Side-chain swaps in a minibinder designed against XerC

The target was XerC from Burkholderiales, a site-specific tyrosine recombinase, and the sequence used may represent a single domain. The site was a largely helical surface near its N-terminus, with nonpolar patches among many basic side chains.

Target sequence: MKPTDLSLHVTNFLTRYLAGQRNLSPNTIKAYRDVFTLVLRFGRDGRGIAVERLSLAYIDVAFVEAFLDHLAQERKCSIRTLNQRLAVLHAFFRYVQSEVPERMLQCQKIMRCRCGATSRCRWPTCPRTS

Starting binder, 82 residues: MTPEEARYKEAKSSVGAFVRLQKELDALGDDKSDEDRQLLGEFMLAPLRAALSELSPETAERLLRAHPDGREVAEFVRRVEQ

Co-folded model of the target and the binder:
């Protein structure tokens, strides 16, 4: 069974980057890990993508927006919690941008995603074209 | 250097990285459901499993026996795959 590039980069992000290079506390790393658990469940249950197939290519702006909307609507997350979880995704994609320059545009678009101030999270739409 | 040496080095590094994180998280205690722990565990184990599968079964077994953390990985892999 081959891992997805998402699986590889998340694992390295948590183990080698956050724990090894940044020396973040275990509690902080646990909080980051928990966001990825929610992403995996959403991809499987909300988008029909098995964990073994969930690659970075699937994690575009539309995916992130749908994920945050899922958290707001189906898991009743507050705006504060949504922003905290989005910040984890921003940190991850900043890391991916440095490790995989070929995905720079994807990463930059995701880092521009924001949760709106209303209880129904609204995000700015990303540019449609290059 | 050689493809085989590179595969062995990567597998060894993956064992260490995986176990380091698991030990740190286990030390904190965890109130996550068994399903969530299993889902994330399988997801994060996949790179290690792939790296080990690039080795012959005999070489992978030798690596896991010789690695300071190899027993813990072998037990986790068996639990996940069973």
């Amino acid at each position: 069974m081959k891992p997805t590039d998402l699986s590889l980069h998340v694992t390295n992000f948590l183990t080698r980057y956050l724990a090894g290079q940044r020396n973040l506390s275990p509690n902080t790393i646990k909080a980051y890990r928990d966001v990825f658990t929610l992403v995996l469940r959403f991809g499987r249950d909300g988008r029909g993508i098995a964990v073994e197939r969930l690659s970075l290519a699937y994690i575009d702006v539309a995916f992130v927006e749908a994920f945050l909307d899922h958290l707001a609507q189906e898991r009743k997350c507050s705006i504060r919690t949504l922003n905290q979880r989005l910040a984890v995704l921003h940190a991850f994609f900043r890391y991916v941008q440095s490790e995989v320059p070929e995905r720079m545009l994807q990463c930059q678009k995701i880092m521009r995603c924001r949760c709106g101030a209303t209880s129904r999270c609204r995000w700015p739409t990303c540019p449609r074209t290059s | 250097m050689t493809p085989e040496e590179a595969r062995y080095k990567e597998a060894k590094s993956s064992v260490g990285a995986f176990v380091r994180l698991q030990k740190e998280l286990d030390a904190l205690g965890d109130d996550k459901s068994d399903e969530d722990r299993q889902l994330l565990g399988e997801f994060m184990l996949a790179p290690l499993r792939a790296a080990l599968s690039e080795l012959s079964p005999e070489t992978a077994e030798r690596l896991l026996r010789a690695h300071p953390d190899g027993r813990e990985v072998a037990e986790f892999v068996r639990r996940v795959e069973q």

The binder met the site mainly through its first two helices and the loop between them. All structures and effects on binding were computed, and none was tested experimentally. Each trial modified the best design so far, and swaps always refer to binder residues.

Trial 1 swapped Glu10 to Tyr in the first helix, where the glutamate had grazed target Arg16. The modeled interface was plausibly more stable, and the swap was kept. Tyr10 lightly touched target Leu8, Asn12 and Arg16, so its broad ring may have covered this mixed surface better.

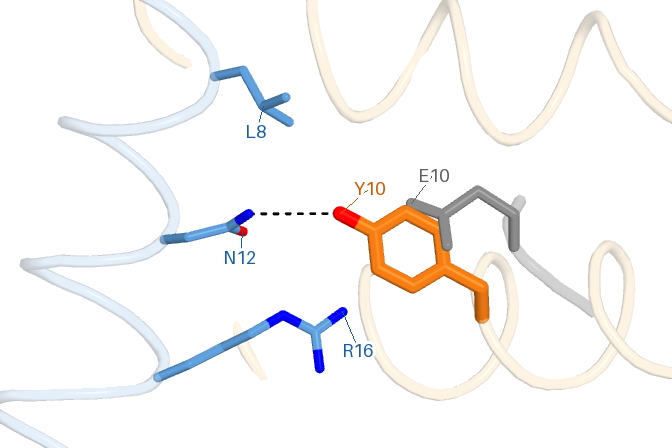
Glu10 to Tyr, with the old side chain in gray, the new one in orange, and target Leu8, Asn12 and Arg16 in blue. In every panel, a dashed line is a polar contact in that particular model; only those that persist from model to model count as bonds in the text.

Trial 2 swapped Ala50 to Asp in the second helix, where the alanine had rested on target Pro3. The predicted bond with the target was about as strong as before, and the swap was dropped. Asp50 kept that contact and formed a salt bridge with target Lys2, but exposed ion pairs often gain little over contact with water.

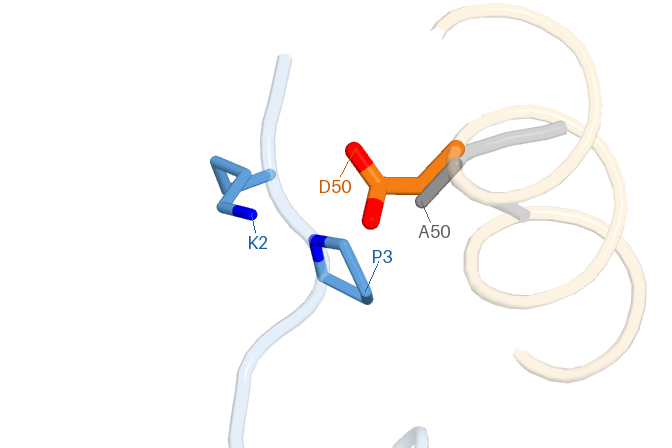
Ala50 to Asp, with target Lys2 and Pro3.

Trial 3 combined Lys32 to Gln with Leu39 to Met. Lys32, in the loop, had paired with target Asp34 close to the like charge of target Arg33, while Leu39, in the second helix, had packed against target Leu40, Arg41 and Val51. In silico, affinity improved, and both swaps were kept. Gln32 lay against target Arg33 and hydrogen-bonded to target Thr37, and Met39 retained the leucine's partners. Relief of repulsion or a more adaptable fit could have contributed.

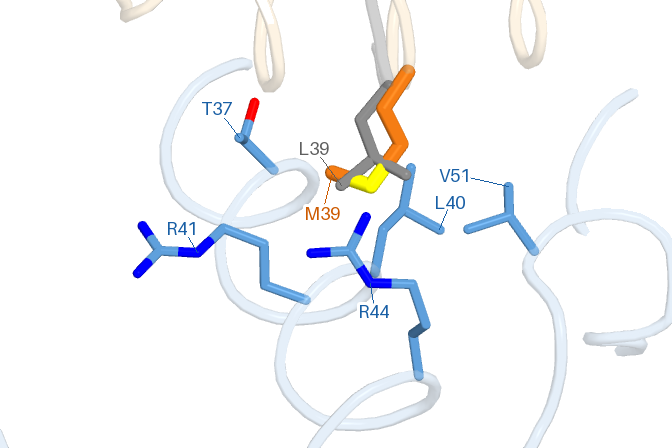
Leu39 to Met, with target Leu40, Arg41 and Val51.

Trial 4 swapped Ser14 to Ala in the first helix, where the serine had hydrogen-bonded to target Arg16. The modeled interface was plausibly less stable, so the serine stayed. Ala14 made no steady contact, and binder Ser13 also lost its bond to that arginine, suggesting that the hydroxyl helped anchor this stretch.

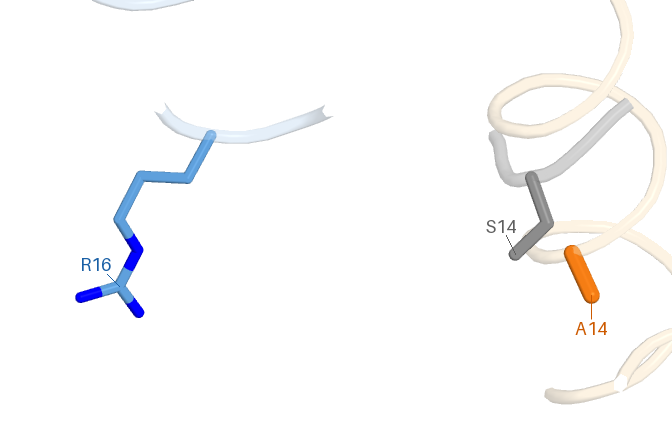
Ser14 to Ala, with target Arg16.

Trial 5 combined Phe18 to Tyr with Glu54 to Asp. Phe18, in the first helix, had brushed target Thr15, and Glu54, in a loop, had no steady contact. Predicted binding was about as strong as in the best design so far, and neither swap was kept. Tyr18 still only brushed the threonine and Asp54 stayed unengaged, consistent with conservative changes at lightly used positions.

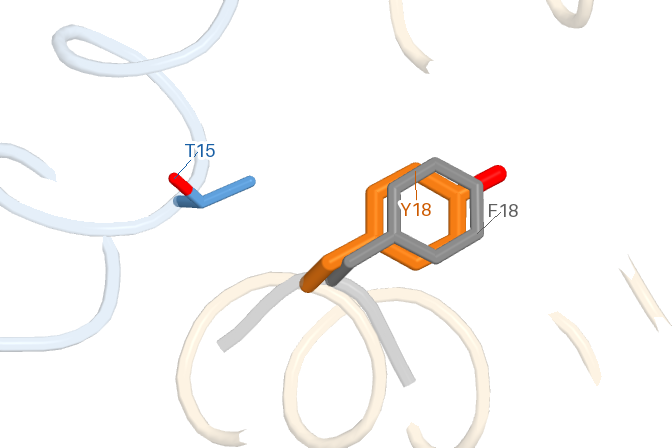
Phe18 to Tyr, with target Thr15.

Trial 6 tested Phe18 to Tyr alone, again starting from light contact with target Thr15. In silico, affinity was on par with the best design so far, which stood. The added hydroxyl found no partner on the target, and small gains in packing elsewhere apparently counted for little.

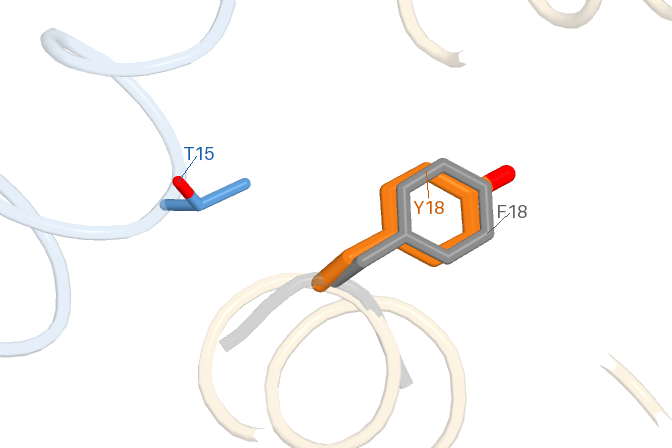
Phe18 to Tyr as a single swap, with target Thr15.

Trial 7 combined Ser13 to Ile with Asp30 to Glu. Ser13 had hydrogen-bonded to target Arg16, and Asp30, in the loop, had grazed target Arg33. The modeled interface was plausibly less stable, and both were discarded. Ile13 made no steady contact, while Glu30 remained marginal. The lost hydrogen bond was a possible cause, although neither swap was tested alone.

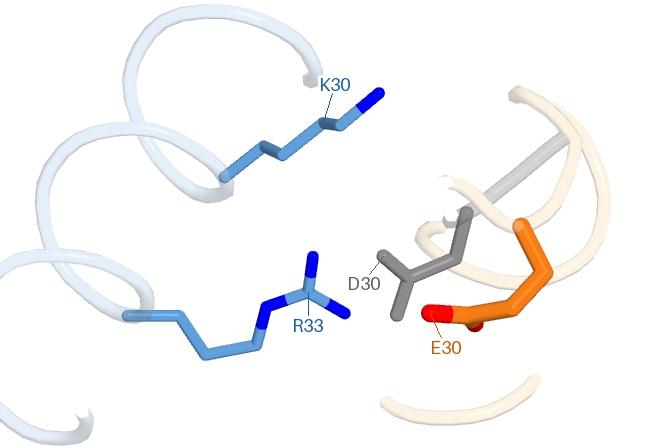
Asp30 to Glu, with target Lys30 and Arg33.

Trial 8 combined Tyr10 to Glu with Gln32 to Met. In the best design so far, Tyr10 hydrogen-bonded to target Asn12 and lay against target Arg16, while Gln32 engaged target Arg33 and Thr37. The predicted bond with the target was weaker, and neither swap was kept. Glu10 lost steady contact, and Met32 touched the same partners without the hydrogen bond. The result agreed with trial 1, though the share due to Met32 was unknown.

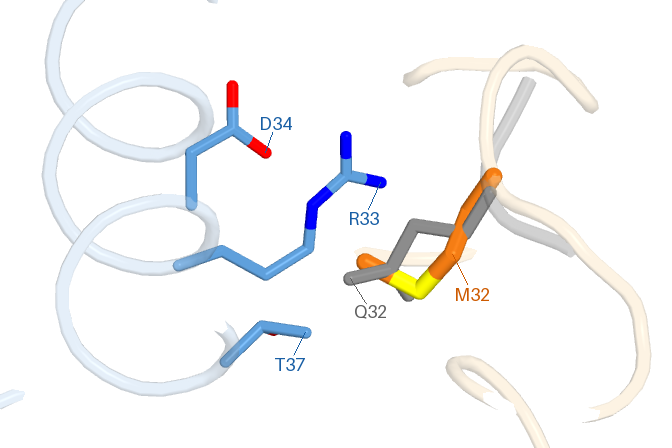
Gln32 to Met, with target Arg33, Asp34 and Thr37.

Trial 9 swapped Met39 to Leu, restoring the original residue where methionine had packed against target Leu40, Arg41 and Val51. In silico, affinity declined, so methionine stayed. Leu39 had the same partners, but binder Phe43 lost its backbone hydrogen bond to target Ser7. The flexible, unbranched methionine may have let the helix seat better, and it probably contributed to the gain in trial 3.

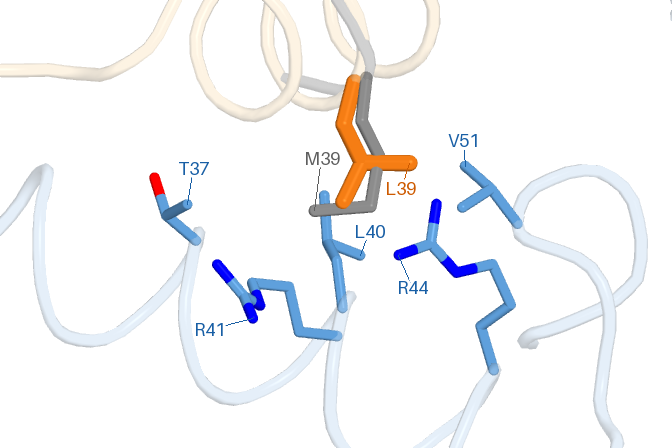
Met39 to Leu, with target Leu40, Arg41 and Val51.

Trial 10 combined Leu25 to Gly with Asp30 to Glu. Leu25, in the first helix, had packed against target Lys30 and Arg33, and Asp30 had grazed the latter. The modeled interface was plausibly far less stable, and both were discarded. Gly25 hardly reached either residue, Glu30 made no steady contact, and binder Leu28 left target Pro26 and Asn27. Glycine probably removed cover from the nonpolar stems of the basic side chains and may have loosened the helix, but Glu30 could also have contributed.

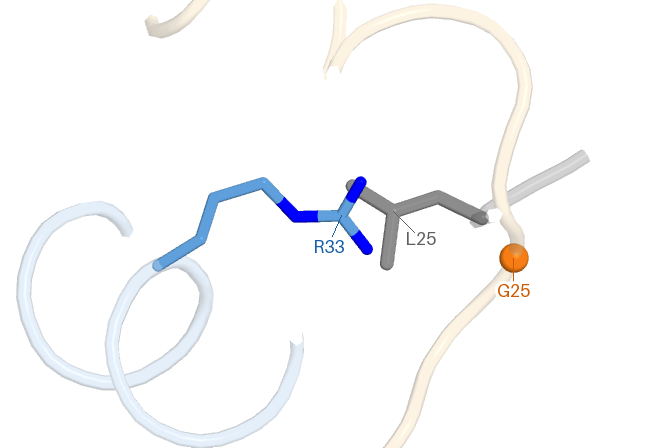
Leu25 to Gly, with target Arg33 and the old binder laid onto the new pose.

Trial 11 combined Gln32 to Tyr with Asp36 to Asn. Gln32 had engaged target Arg33 and Thr37, and Asp36, in the second helix, had touched target Thr37 and formed a salt bridge with target Arg41. Predicted binding was weaker, and neither swap was kept. Tyr32 reproduced the glutamine's contacts, whereas Asn36 held the arginine through a neutral hydrogen bond. The lost charge was the more apparent explanation, though it was not isolated.

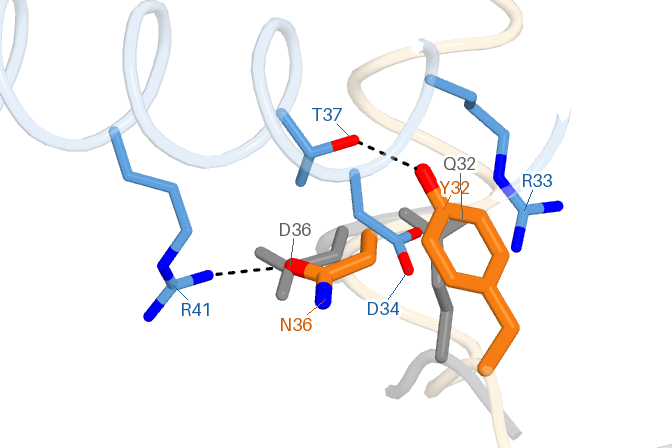
Gln32 to Tyr and Asp36 to Asn, with target Arg33, Thr37 and Arg41.

Trial 12 combined Tyr10 to Arg with Leu28 to Ile. Tyr10 had engaged target Asn12 and Arg16, and Leu28, late in the first helix, had packed against target Pro26, Asn27 and Lys30. In silico, affinity declined, and both were discarded. Arg10 made no steady contact, Ile28 lost target Asn27, and binder Ser13 and Ser14 released target Arg16. A positive charge in place of the ring may have repelled that arginine.

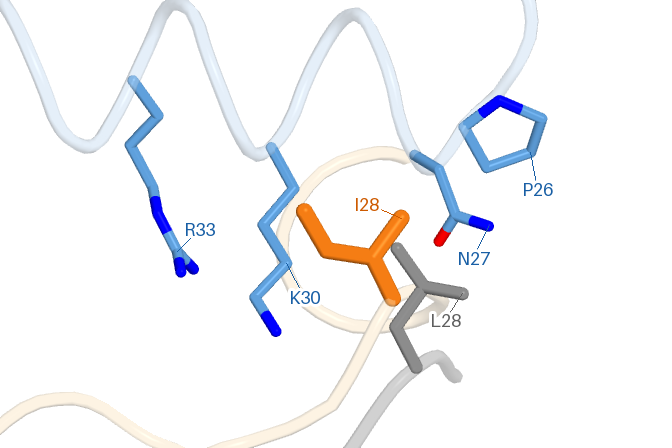
Leu28 to Ile, with target Pro26, Asn27 and Lys30.

Trial 13 swapped Ala46 to Lys in the second helix, where the alanine had rested on target Pro3. The modeled interface was plausibly as stable as before, and the swap was dropped. Lys46 kept the same contact and added none, suggesting spare room at this edge.

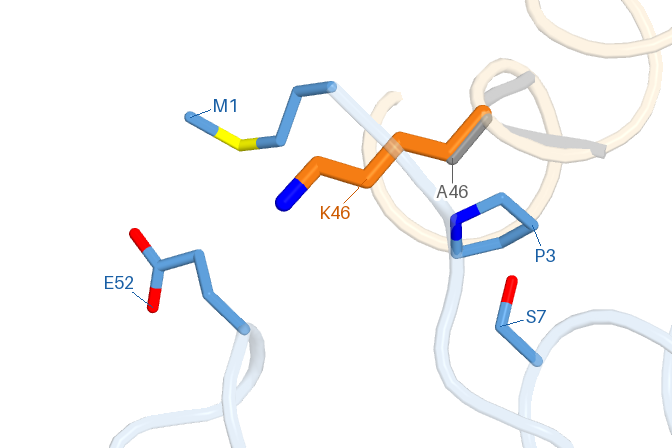
Ala46 to Lys, with target Met1, Pro3, Ser7 and Glu52.

Trial 14 combined Leu28 to Ile with Pro47 to Gly. Leu28 had packed against target Pro26, Asn27 and Lys30, and Pro47, in the second helix, against target Pro3, Ser7, Leu8 and Thr11. The predicted bond with the target was stronger, and both swaps were kept. Ile28 retained the leucine's partners, and Gly47 touched the target only lightly. Binder Phe18, Leu21 and Glu24 gained packing on target Thr11, Ile29 and Pro26, respectively. Removing the rigid ring may have let the helices settle differently, but neither swap could be credited alone.

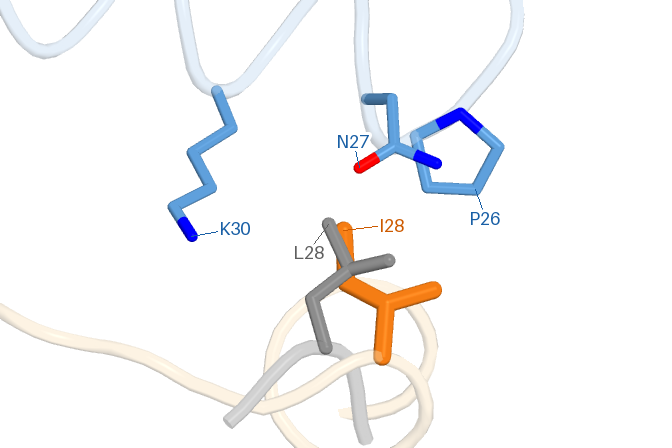
Leu28 to Ile, with target Pro26, Asn27 and Lys30.

Trial 15 combined Phe18 to Tyr with Ala50 to Asp. These residues now rested on target Thr11 and Leu8, respectively. In silico, affinity declined, and neither swap was kept. Tyr18 moved to target Thr15, and Asp50 lay against target Pro3 and Leu8 without a salt bridge. Each swap had been neutral earlier, so the altered packing may have left less tolerance for polar groups.

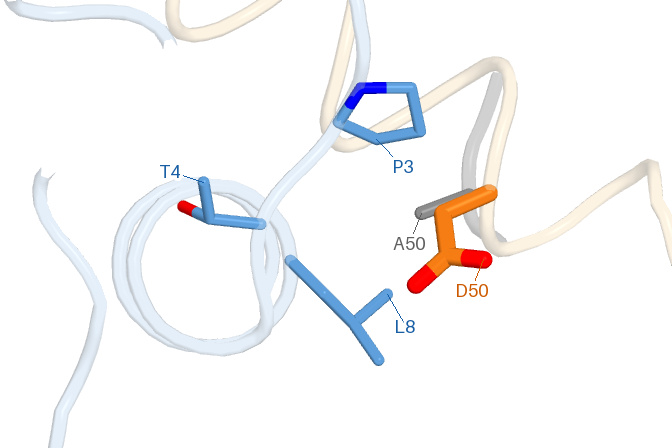
Ala50 to Asp, with target Pro3, Thr4 and Leu8.

Trial 16 combined Glu24 to Met with Ala50 to Asp, replacing residues that had touched target Pro26 and Leu8, respectively. The modeled interface was plausibly less stable, and both were discarded. The binder shifted, with Met24 reaching target Leu14, Thr15, Ala19 and Ile29, and Asp50 losing steady contact. Binder Tyr10 and Ser14 released target Arg16, a loss that the new nonpolar packing apparently did not repay.

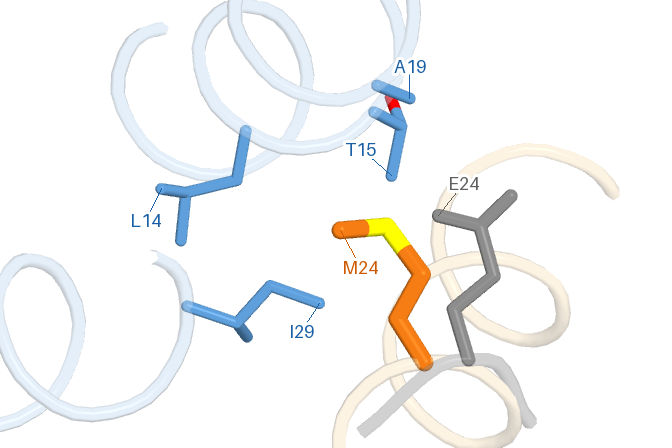
Glu24 to Met, with target Leu14, Thr15, Ala19 and Ile29 and the old binder laid onto the new pose.

Trial 17 combined Phe18 to Tyr with Arg20 to Glu. Phe18 had rested on target Thr11, and Arg20, in the first helix, had skimmed target Ala19, Gly20 and Asn23. Predicted binding was far weaker, and neither swap was kept. Tyr18 added a hydrogen bond to target Ser7 and Glu20 lay against target Thr15, but binder Tyr10 and Ser14 again released target Arg16. The charge reversal may have disturbed the helix's placement.

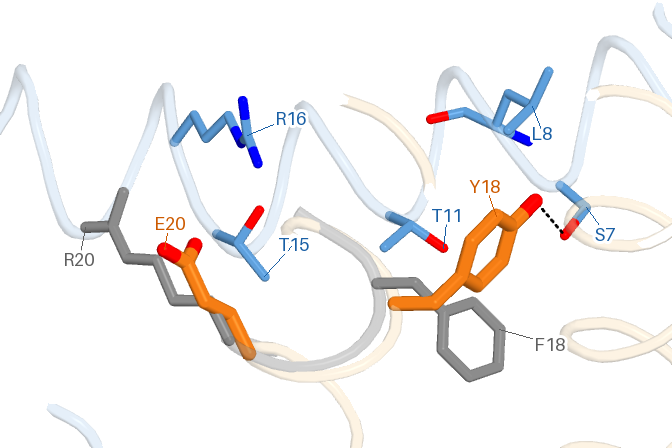
Phe18 to Tyr and Arg20 to Glu, with target Ser7, Thr11, Thr15 and Arg16 and the old binder laid onto the new pose.

Trial 18 combined Tyr10 to Glu with Gly47 to Pro. Tyr10 had engaged target Asn12 and Arg16, and Gly47 had grazed target Ser7, Leu8 and Thr11. In silico, affinity declined sharply, and both were discarded. Glu10 lost steady contact, and Pro47 packed against target Ser7 and Leu8, while binder Phe18 and Glu24 lost the packing gained in trial 14. Both reversions probably contributed.

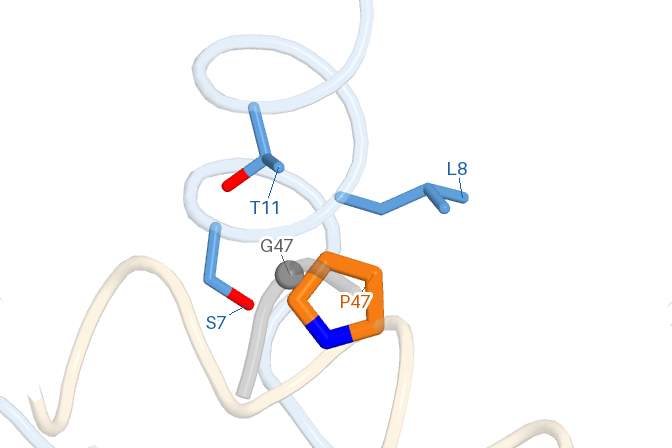
Gly47 to Pro, with target Ser7, Leu8 and Thr11.

Trial 19 combined Arg20 to Glu with Ala50 to Asp. Arg20 had skimmed target Ala19, Gly20 and Asn23, and Ala50 had rested on target Leu8. The modeled interface was plausibly far less stable, and neither swap was kept. The binder shifted, placing Glu20 on target Thr15 and giving Asp50 a salt bridge to target Lys2 and a hydrogen bond to target Thr4. Binder Tyr10 and Ser14 lost their hold. Both Glu20 variants thus fared much worse, implicating that swap, although the light contacts of Arg20 did not explain why.

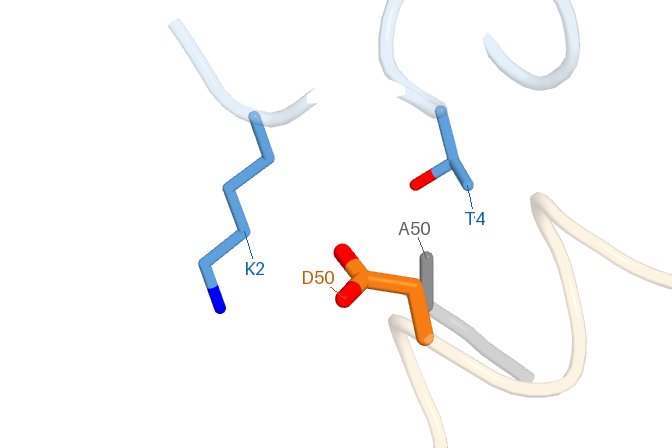
Ala50 to Asp, with target Lys2 and Thr4 and the old binder laid onto the new pose.

The best design overall came from trial 14 and carried Glu10 to Tyr, Leu28 to Ile, Lys32 to Gln, Leu39 to Met and Pro47 to Gly. It was predicted to bind far better than the starting design, with a confidently modeled interface.

Final binder: MTPEEARYKYAKSSVGAFVRLQKELDAIGDDQSDEDRQMLGEFMLAGLRAALSELSPETAERLLRAHPDGREVAEFVRRVEQ

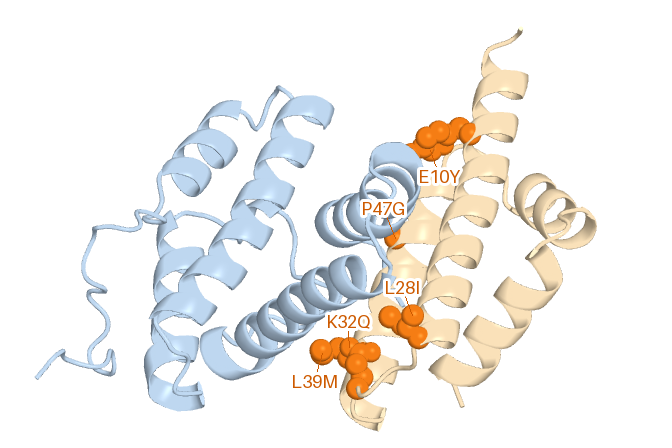
The final complex, with the target in pale blue, the binder in pale orange, and side chains that differ from the start as orange spheres.

On the binder's first helix, the predictions favored tyrosine at position 10 and serines at 13 and 14 to hold target Asn12 and Arg16, along with arginine at 20 and nonpolar side chains at 25 and 28 against target Pro26 and Lys30. Further along, they favored neutral glutamine at 32 beside target Arg33, aspartate at 36 opposite target Arg41, methionine at 39 against target Leu40 and Val51, and glycine at 47 in combination with Ile28. Binder Leu21, Phe43 and Met44 supplied central nonpolar packing but were never varied.

The predictions argued against charged residues at binder position 10, glutamate at 20 and glycine at 25, though much of that evidence came from paired swaps. Tyrosine at 18, lysine at 46 and aspartate at 50 offered no predicted gain, and new contacts did not compensate when the hold on target Arg16 was lost.